A surface crowded with charged side chains poses a hard problem for a binder, because each polar group it covers must give up water and find a new partner. The target here, a DUF3563 domain-containing protein from Rhizobiaceae, offers such a surface: helices bearing aspartates, glutamates and arginines, with little hydrocarbon between them. The binder is a nanobody (VHH), and each chain is numbered sequentially, without an antibody numbering scheme.

Target sequence: MSVLRQYERLSAIRDVLQGKLELYEARDCFGIDDFEDGTTNELRDRIAELSDEITNLKQRRERYENW

Starting nanobody: QVQLQESGGGLVMTGGSLRLSCAVSGRTIDNYDMAWFRQAPGKEREFVSGMNGYDGSTYSADSVKDRFTISRDKTKNTVYLQMNSLKPEDTAVYYCAADVPTKHRDLRLERKYHYWGQGTQVTVSS

Backbone model:
């Protein structure tokens, strides 16, 4: 899989997870009972991991283009 | 897992300057929305300045935008708030805040941020 295709794939996955996190946070904003689950923490961890990998791929692509 | 530690607060005279630091551990700051908030005694916590995690663009409250500057140092994984021309009205506990980047939330909203430091006191004497 090319660096560009991997970048696009990971970015699309992150977009989906960001939307899920915003939805869950909106439910909490209305004073719904604390779920005590790790769902939002897990989503944050996954978004953070994807963000690090996306940055890595972006930096590698920039180096190739400077050849 | 993300931890924020503020430092650099203290007592300063009106017209003086102060630089606050927010050291971040656990994750790189490149990929986080970062902000400074402040809370004066008896008042609600209010937005001061922030930085977008996607492109590093910055935003400041109108009351401070020509006096305070948010910045970052990637090698130290640290966010700064440079405060110039300080006034007694700037006296407050200053908080560093962070969350993963989001596309649809206002970066000025307190509720947007999940991770918070414990705060550093800034006192501006007249």
């Amino acid at each position: 899989m090319s660096v560009l295709r991997q970048y696009e794939r990971l970015s699309a996955i992150r977009d989906v997870l960001q939307g899920k996190l915003e939805l869950y946070e909106a439910r909490d904003c209305f004073g719904i009972d604390d779920f005590e689950d790790g769902t939002t923490n897990e989503l944050r961890d996954r978004i953070a991991e994807l963000s690090d990998e996306i940055t890595n791929l972006k930096q590698r692509r920039e180096r190739y283009e400077n050849w | 897992q993300v931890q924020l530690q503020e430092s650099g607060g203290g007592l300063v005279m009106t017209g003086g300057s102060l630089r606050l630091s927010c050291a971040v551990s656990g994750r790189t700051i490149d990929n986080y929305d970062m902000a400074w908030f402040r809370q004066a005694p008896g008042k609600e916590r209010e937005f001061v300045s922030g930085m977008n995690g996607y492109d590093g663009s910055t935003y400041s409250a109108d009351s401070v935008k020509d006096r305070f500057t948010i910045s970052r140092d990637k090698t130290k994984n640290t966010v700064y708030l440079q405060m110039n021309s300080l006034k007694p009205e700037d006296t407050a506990v200053y908080y560093c805040a962070a969350d993963v980047p989001t596309k649809h939330r206002d970066l000025r909203l307190e509720r947007k941020y999940h991770y918070w430091g414990q705060g550093t006191q800034v006192t501006v004497s007249s």

All structures and outcomes here are computed predictions, and none has been confirmed by experiment. Each variant carries mutations in the nanobody and is compared with the template, the best design up to that point.

## Variant 1: positions 29, 31 and 111

The first variant has leucine in place of Ile29, isoleucine in place of Asn31 and serine in place of Arg111. In CDR1, Asn31 rests on the target's Ser51 and hydrogen-bonds to Thr55, while Ile29 makes no lasting contact. Arg111, in CDR3, grazes the target's Glu25 and Cys29.

This variant is expected to be a weaker binder, and it has no reliable modelled pose. Isoleucine cannot make the asparagine's hydrogen bond, which may contribute.

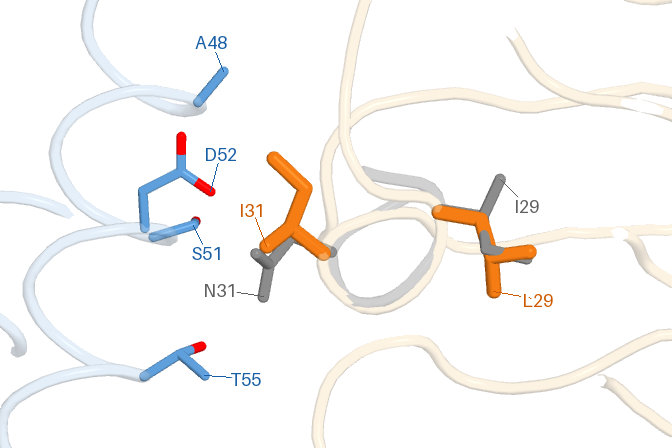
Isoleucine in place of Asn31 and leucine in place of Ile29, shown with the target's Ser51 and Thr55; old side chains are gray, new ones orange and target residues blue. Throughout, dashed lines are the polar contacts of just the one model drawn; only those that persist from model to model count as bonds in the text.

## Variant 2: positions 99 and 102

Serine in place of Asp99 accompanies isoleucine in place of Thr102, both in CDR3. The aspartate forms a salt bridge with the target's Arg44, and the threonine lies against its Glu22.

A weaker binder is expected, with no dependable placement on the target. Losing the charge opposite Arg44 is a plausible cause, though the isoleucine could share responsibility.

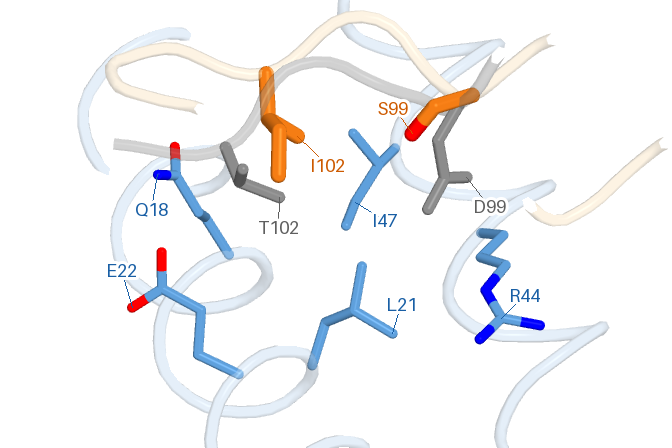
Isoleucine in place of Thr102 and serine in place of Asp99, with the target's Gln18, Leu21, Glu22, Arg44 and Ile47.

## Variant 3: positions 105 and 115

This variant carries leucine in place of Arg105 and arginine in place of Tyr115. The old arginine leans on the target's Glu22, and the tyrosine on its Arg44.

It is expected to be a weaker binder, and its pose is uncertain. A new positive charge near the target's Arg44 could be repelled.

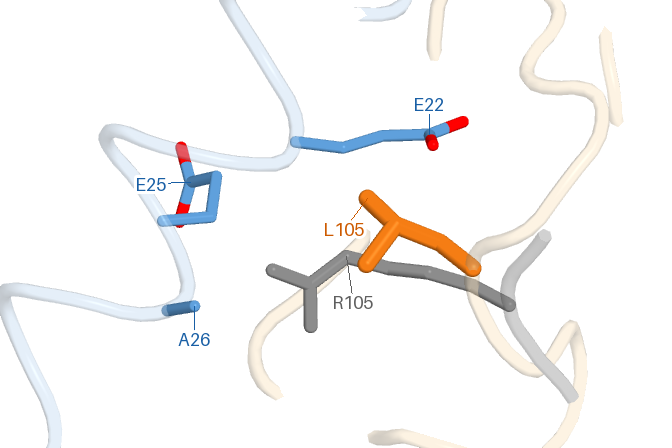
Leucine in place of Arg105, with the target's Glu22, Glu25 and Ala26.

## Variant 4: positions 32 and 54

Aspartate in place of Tyr32 is paired with tryptophan in place of Tyr54. Tyr32 only brushes the target's Ala48, whereas Tyr54, in CDR2, lies against its Arg14 and hydrogen-bonds to Gln18.

The prediction is a weaker binder with no settled pose. An added acid facing an acidic helix may be unwelcome, as may the larger ring.

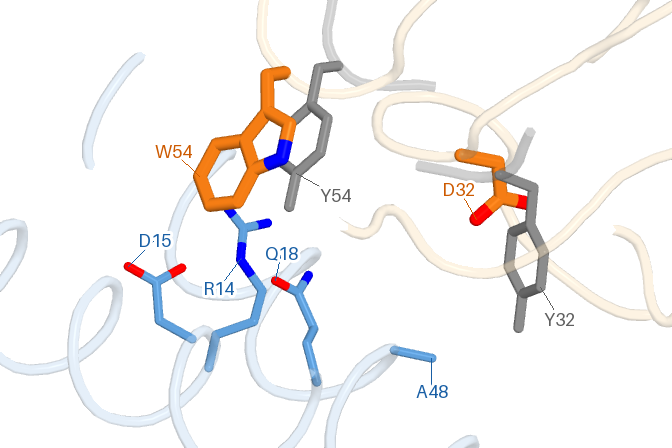
Tryptophan in place of Tyr54 and aspartate in place of Tyr32, with the target's Arg14, Gln18 and Ala48.

## Variant 5: positions 54 and 114

Here arginine stands in place of Tyr54, and leucine in place of His114. The old rings rest on the target's Arg14 and Arg44, respectively.

This variant is expected to be a much weaker binder. No trustworthy pose emerges, but repulsion between the new arginine and the target's Arg14 is one possible reason, and loss of the histidine ring another.

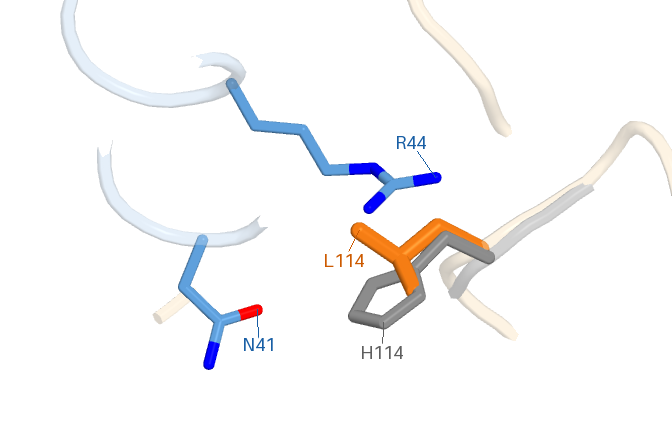
Leucine in place of His114, with the target's Asn41 and Arg44, the variant laid onto the template's pose.

## Variant 6: positions 101 and 105

Methionine in place of Pro101 joins leucine in place of Arg105. The proline's backbone hydrogen-bonds to the target's Gln18, and the arginine contacts its Glu22.

Expected binding is about unchanged. Met101 keeps the backbone bond, which needs no particular side chain, and Leu105 just reaches the target's Glu22. Since leucine is tolerated here, arginine at 115 becomes the likelier liability in variant 3.

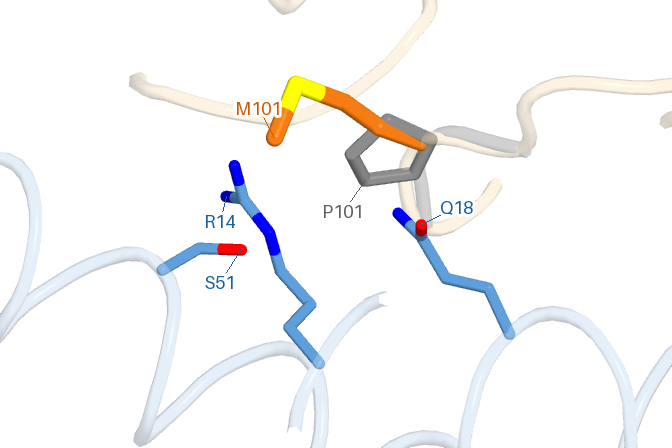
Methionine in place of Pro101, with the target's Arg14, Gln18 and Ser51.

## Variant 7: positions 101 to 103

Consecutive CDR3 residues change: valine in place of Pro101, isoleucine in place of Thr102 and serine in place of Lys103. The proline's backbone bonds to the target's Gln18, and the threonine touches its Glu22. The lysine pairs with the target's Asp15 and bonds through its backbone to Glu22.

A weaker binder is expected, without a credible pose. Serine cannot supply the salt bridge, although isoleucine at 102, shared with variant 2, is also suspect.

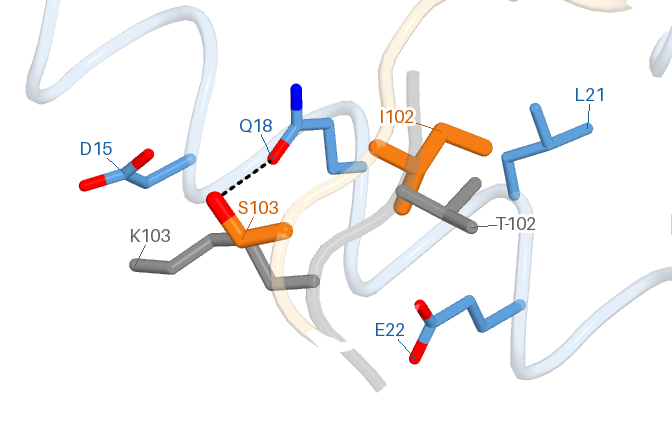
Isoleucine in place of Thr102 and serine in place of Lys103, with the target's Asp15, Gln18, Leu21 and Glu22.

## Variant 8: positions 99 and 105

Serine in place of Asp99 returns, now with tyrosine in place of Arg105. The old residues contact the target's Arg44 and Glu22, respectively, the former through a salt bridge.

This too is expected to be a weaker binder, and its placement is unresolved. Both variants with Ser99 fall behind, suggesting that the acid matters, though neither tests it alone.

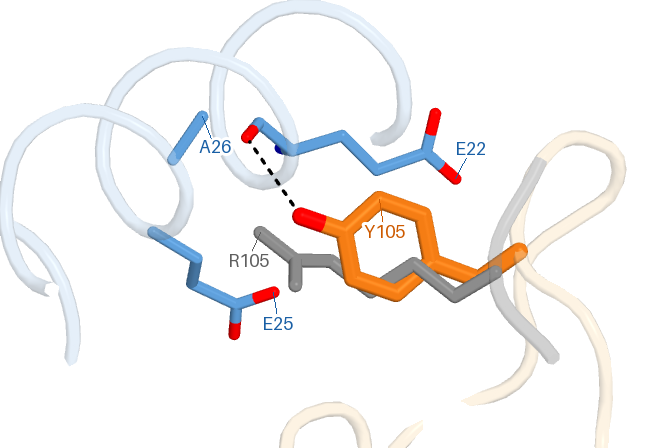
Tyrosine in place of Arg105, with the target's Glu22, Glu25 and Ala26.

## Variant 9: positions 54 and 105

Serine in place of Tyr54 comes with glutamine in place of Arg105. The tyrosine engages the target's Arg14 and Gln18, and the arginine its Glu22.

The variant is expected to bind about as well as the template. Ser54 makes no lasting contact, and Gln105 only skims the target's Glu22 and Glu25. Neither old side chain seems essential in this template, so any harm at position 54 in variants 4 and 5 probably comes from what is introduced.

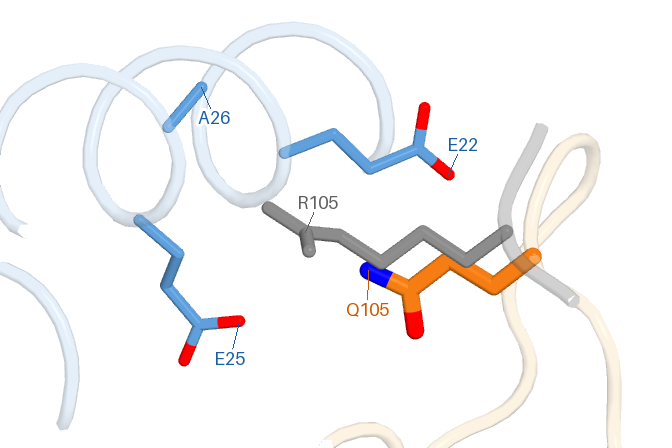
Glutamine in place of Arg105, with the target's Glu22, Glu25 and Ala26.

## Variant 10: positions 99 and 112

The mutations are glutamate in place of Asp99, the salt-bridge partner of the target's Arg44, and histidine in place of Lys112, which has no regular contact.

This variant is expected to be a stronger binder and becomes the template. Glu99 keeps the salt bridge and also packs against Arg44, perhaps thanks to its extra methylene. His112 makes no lasting contact, but an indirect contribution remains possible. The gain comes despite Lys103 losing its bridge to the target's Asp15 and Arg105 leaving its Glu22.

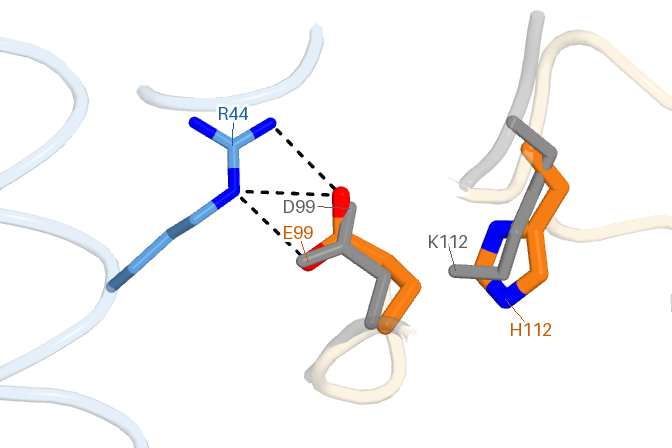
Glutamate in place of Asp99 and histidine in place of Lys112, with the target's Arg44.

## Variant 11: positions 101 to 103

This variant has alanine in place of Pro101, leucine in place of Thr102 and arginine in place of Lys103. The proline's backbone bonds to the target's Gln18. The threonine packs against and hydrogen-bonds to the target's Glu22, while the lysine rests on Gln18 and makes a backbone bond to Glu22.

A stronger binder is expected, and all three mutations are carried forward. Leu102 settles on the target's Gln18, Leu21 and Ile47, and Ala101 grazes Ile47. Arg103 restores the bridge to the target's Asp15 and bonds through its backbone to Gln18. The nanobody's Arg105 also pairs with the target's Glu22.

Burying scarce hydrocarbon while adding ion pairs may outweigh the costs: Asn31, Tyr54 and His104 lose hydrogen bonds, and Glu99 approaches the target's like-charged Glu25. No single mutation can be credited.

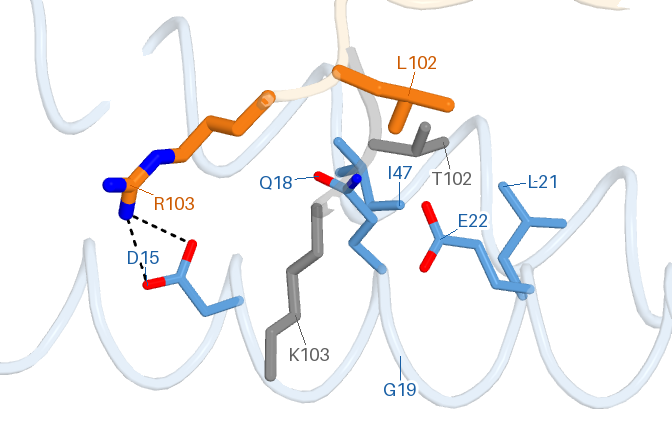
Leucine in place of Thr102 and arginine in place of Lys103, with the target's Asp15, Gln18, Leu21, Glu22 and Ile47.

## Variant 12: positions 27 and 109

Lysine in place of Arg27 is combined with isoleucine in place of Leu109. In this template, the CDR1 arginine pairs with the target's Asp45, and the leucine has no regular contact.

The result is expected to be a stronger binder, and it takes over as the template. The pose shifts, with Lys27 packing against and bridging to the target's Asp52, while Ile109 stays out of steady contact. Asn31 trades a hydrogen bond with the target's Asp52 for one with Thr55, Ala101 bonds through its backbone to the target's Gln18, and Leu102 reaches its Glu22. Tyr54 leaves the target's Arg14, and Glu99 moves clear of its Glu25. The benefit may lie in this overall reseating.

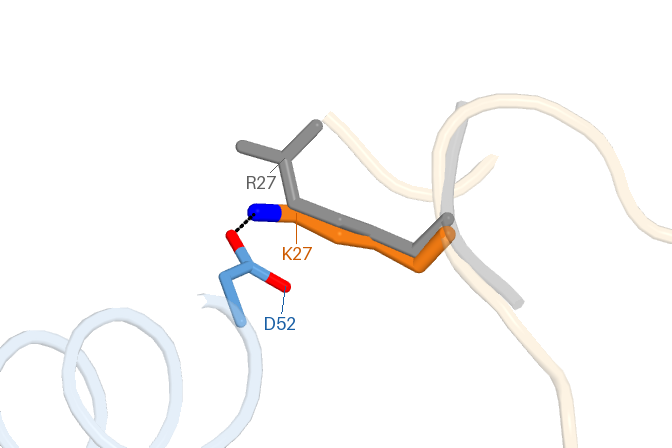
Lysine in place of Arg27, with the target's Asp52, the old binder laid onto the new pose.

## Variant 13: positions 105, 112 and 114

This variant carries asparagine in place of Arg105, arginine in place of His112 and tryptophan in place of His114. Arg105 now forms a salt bridge with the target's Glu25, on which His112 also rests. His114 lies against the target's Arg44.

A much weaker binder is expected, with no reliable pose. Removing an ion pair while enlarging two contact residues may disrupt the fit.

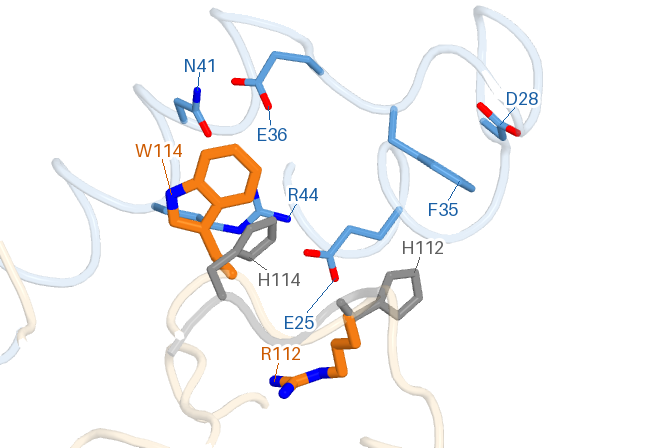
Tryptophan in place of His114 and arginine in place of His112, with the target's Glu25, Asp28, Asn41 and Arg44.

## Variant 14: positions 32 and 112

Leucine in place of Tyr32 accompanies lysine in place of His112, a return to the starting residue. The tyrosine brushes the target's Ala48, and the histidine contacts its Glu25.

This variant is expected to be a far weaker binder, and its pose is undetermined. Lysine ought to suit a glutamate, so charge does not explain the result. The current pose may prefer a compact ring at 112, or Tyr32 may support the loops.

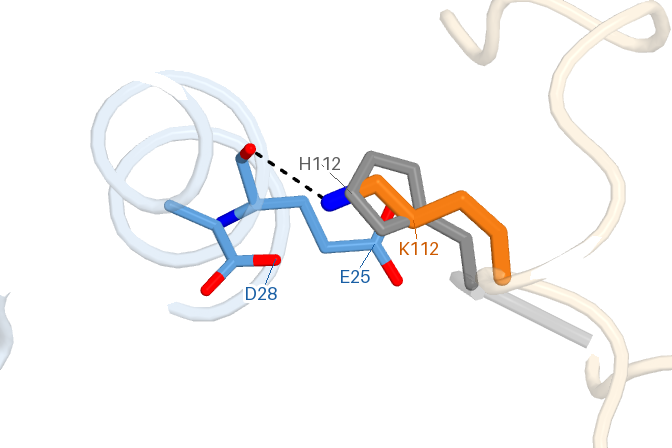
Lysine in place of His112, with the target's Glu25 and Asp28.

## Variant 15: positions 54 and 105

Phenylalanine in place of Tyr54 is joined by glycine in place of Arg105. The tyrosine packs against and hydrogen-bonds to the target's Gln18, and the arginine pairs with its Glu25.

The expectation is a much weaker binder. In a shifted pose, Phe54 only skims the target's Arg14 and Gln18, and Gly105 its Glu22. Tyr115 gains contact with the target's Arg44, but Lys27, Asn31 and Arg111 lose their polar links to its Asp52, Thr55 and Asp28, respectively.

Both positions tolerate change in variant 9. Arg105 has since gained a salt bridge and may now matter more, or glycine may loosen the loop.

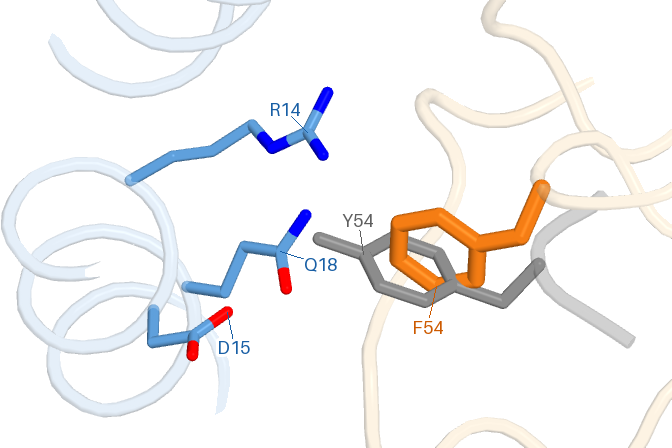
Phenylalanine in place of Tyr54, with the target's Arg14, Asp15 and Gln18.

## Variant 16: positions 27 and 102

Valine in place of Lys27 comes with phenylalanine in place of Leu102. The lysine bridges to the target's Asp52, and the leucine covers its Gln18, Leu21 and Glu22.

This variant is expected to be a much weaker binder and finds no convincing pose. Valine cannot pair with an aspartate, and the rigid ring may fit poorly where leucine sits.

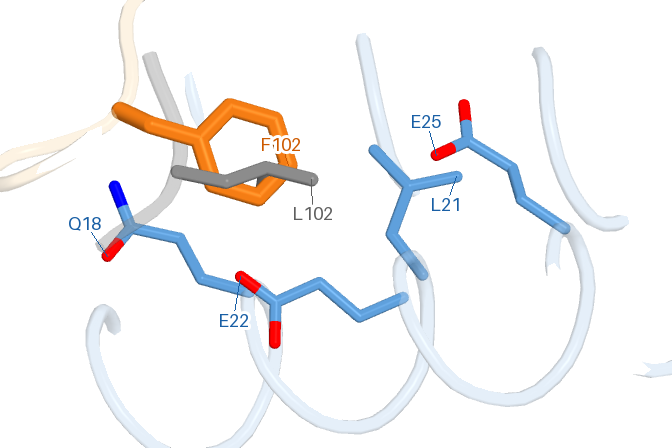
Phenylalanine in place of Leu102, with the target's Gln18, Leu21, Glu22 and Glu25.

## The final design

The best design is variant 12, which also carries the mutations of variants 10 and 11. It is expected to be a much stronger binder than the starting nanobody, although confidence in its modelled interface is only moderate.

Final nanobody: QVQLQESGGGLVMTGGSLRLSCAVSGKTIDNYDMAWFRQAPGKEREFVSGMNGYDGSTYSADSVKDRFTISRDKTKNTVYLQMNSLKPEDTAVYYCAAEVALRHRDLRIERHYHYWGQGTQVTVSS

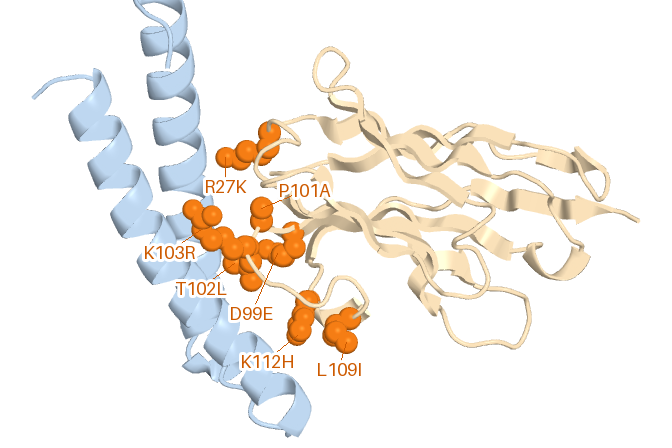
The whole final complex, with the target pale blue, the binder pale orange and side chains that differ from the start as orange spheres.

The predictions favor a small hydrophobic center ringed by charge pairs, mostly supplied by CDR3. Val100 lies on the target's Arg44, Ile47 and Ala48, and Leu102 on its Gln18, Leu21 and Glu22. Around them, the nanobody's Lys27, Arg103, Arg105 and Arg111 pair with the target's Asp52, Asp15, Glu25 and Asp28, respectively.

Backbone hydrogen bonds from positions 101, 103 and 104 hold the loop against the target's Gln18 and Glu22, while the polar side chains of Asn31 and Tyr54 meet its Thr55 and Gln18. Histidines at 112 and 114 rest on the target's Glu25 and Arg44. Glutamate is favored at 99, although in the final model it only packs against Arg44.

With the caution that every mutation is tested alongside others, the predictions disfavor serine at 99, isoleucine or phenylalanine at 102, long basic side chains at 112, and replacing Tyr32. They also argue against placing arginines opposite the target's own, and against removing the nanobody's positive charges once these have found acidic partners.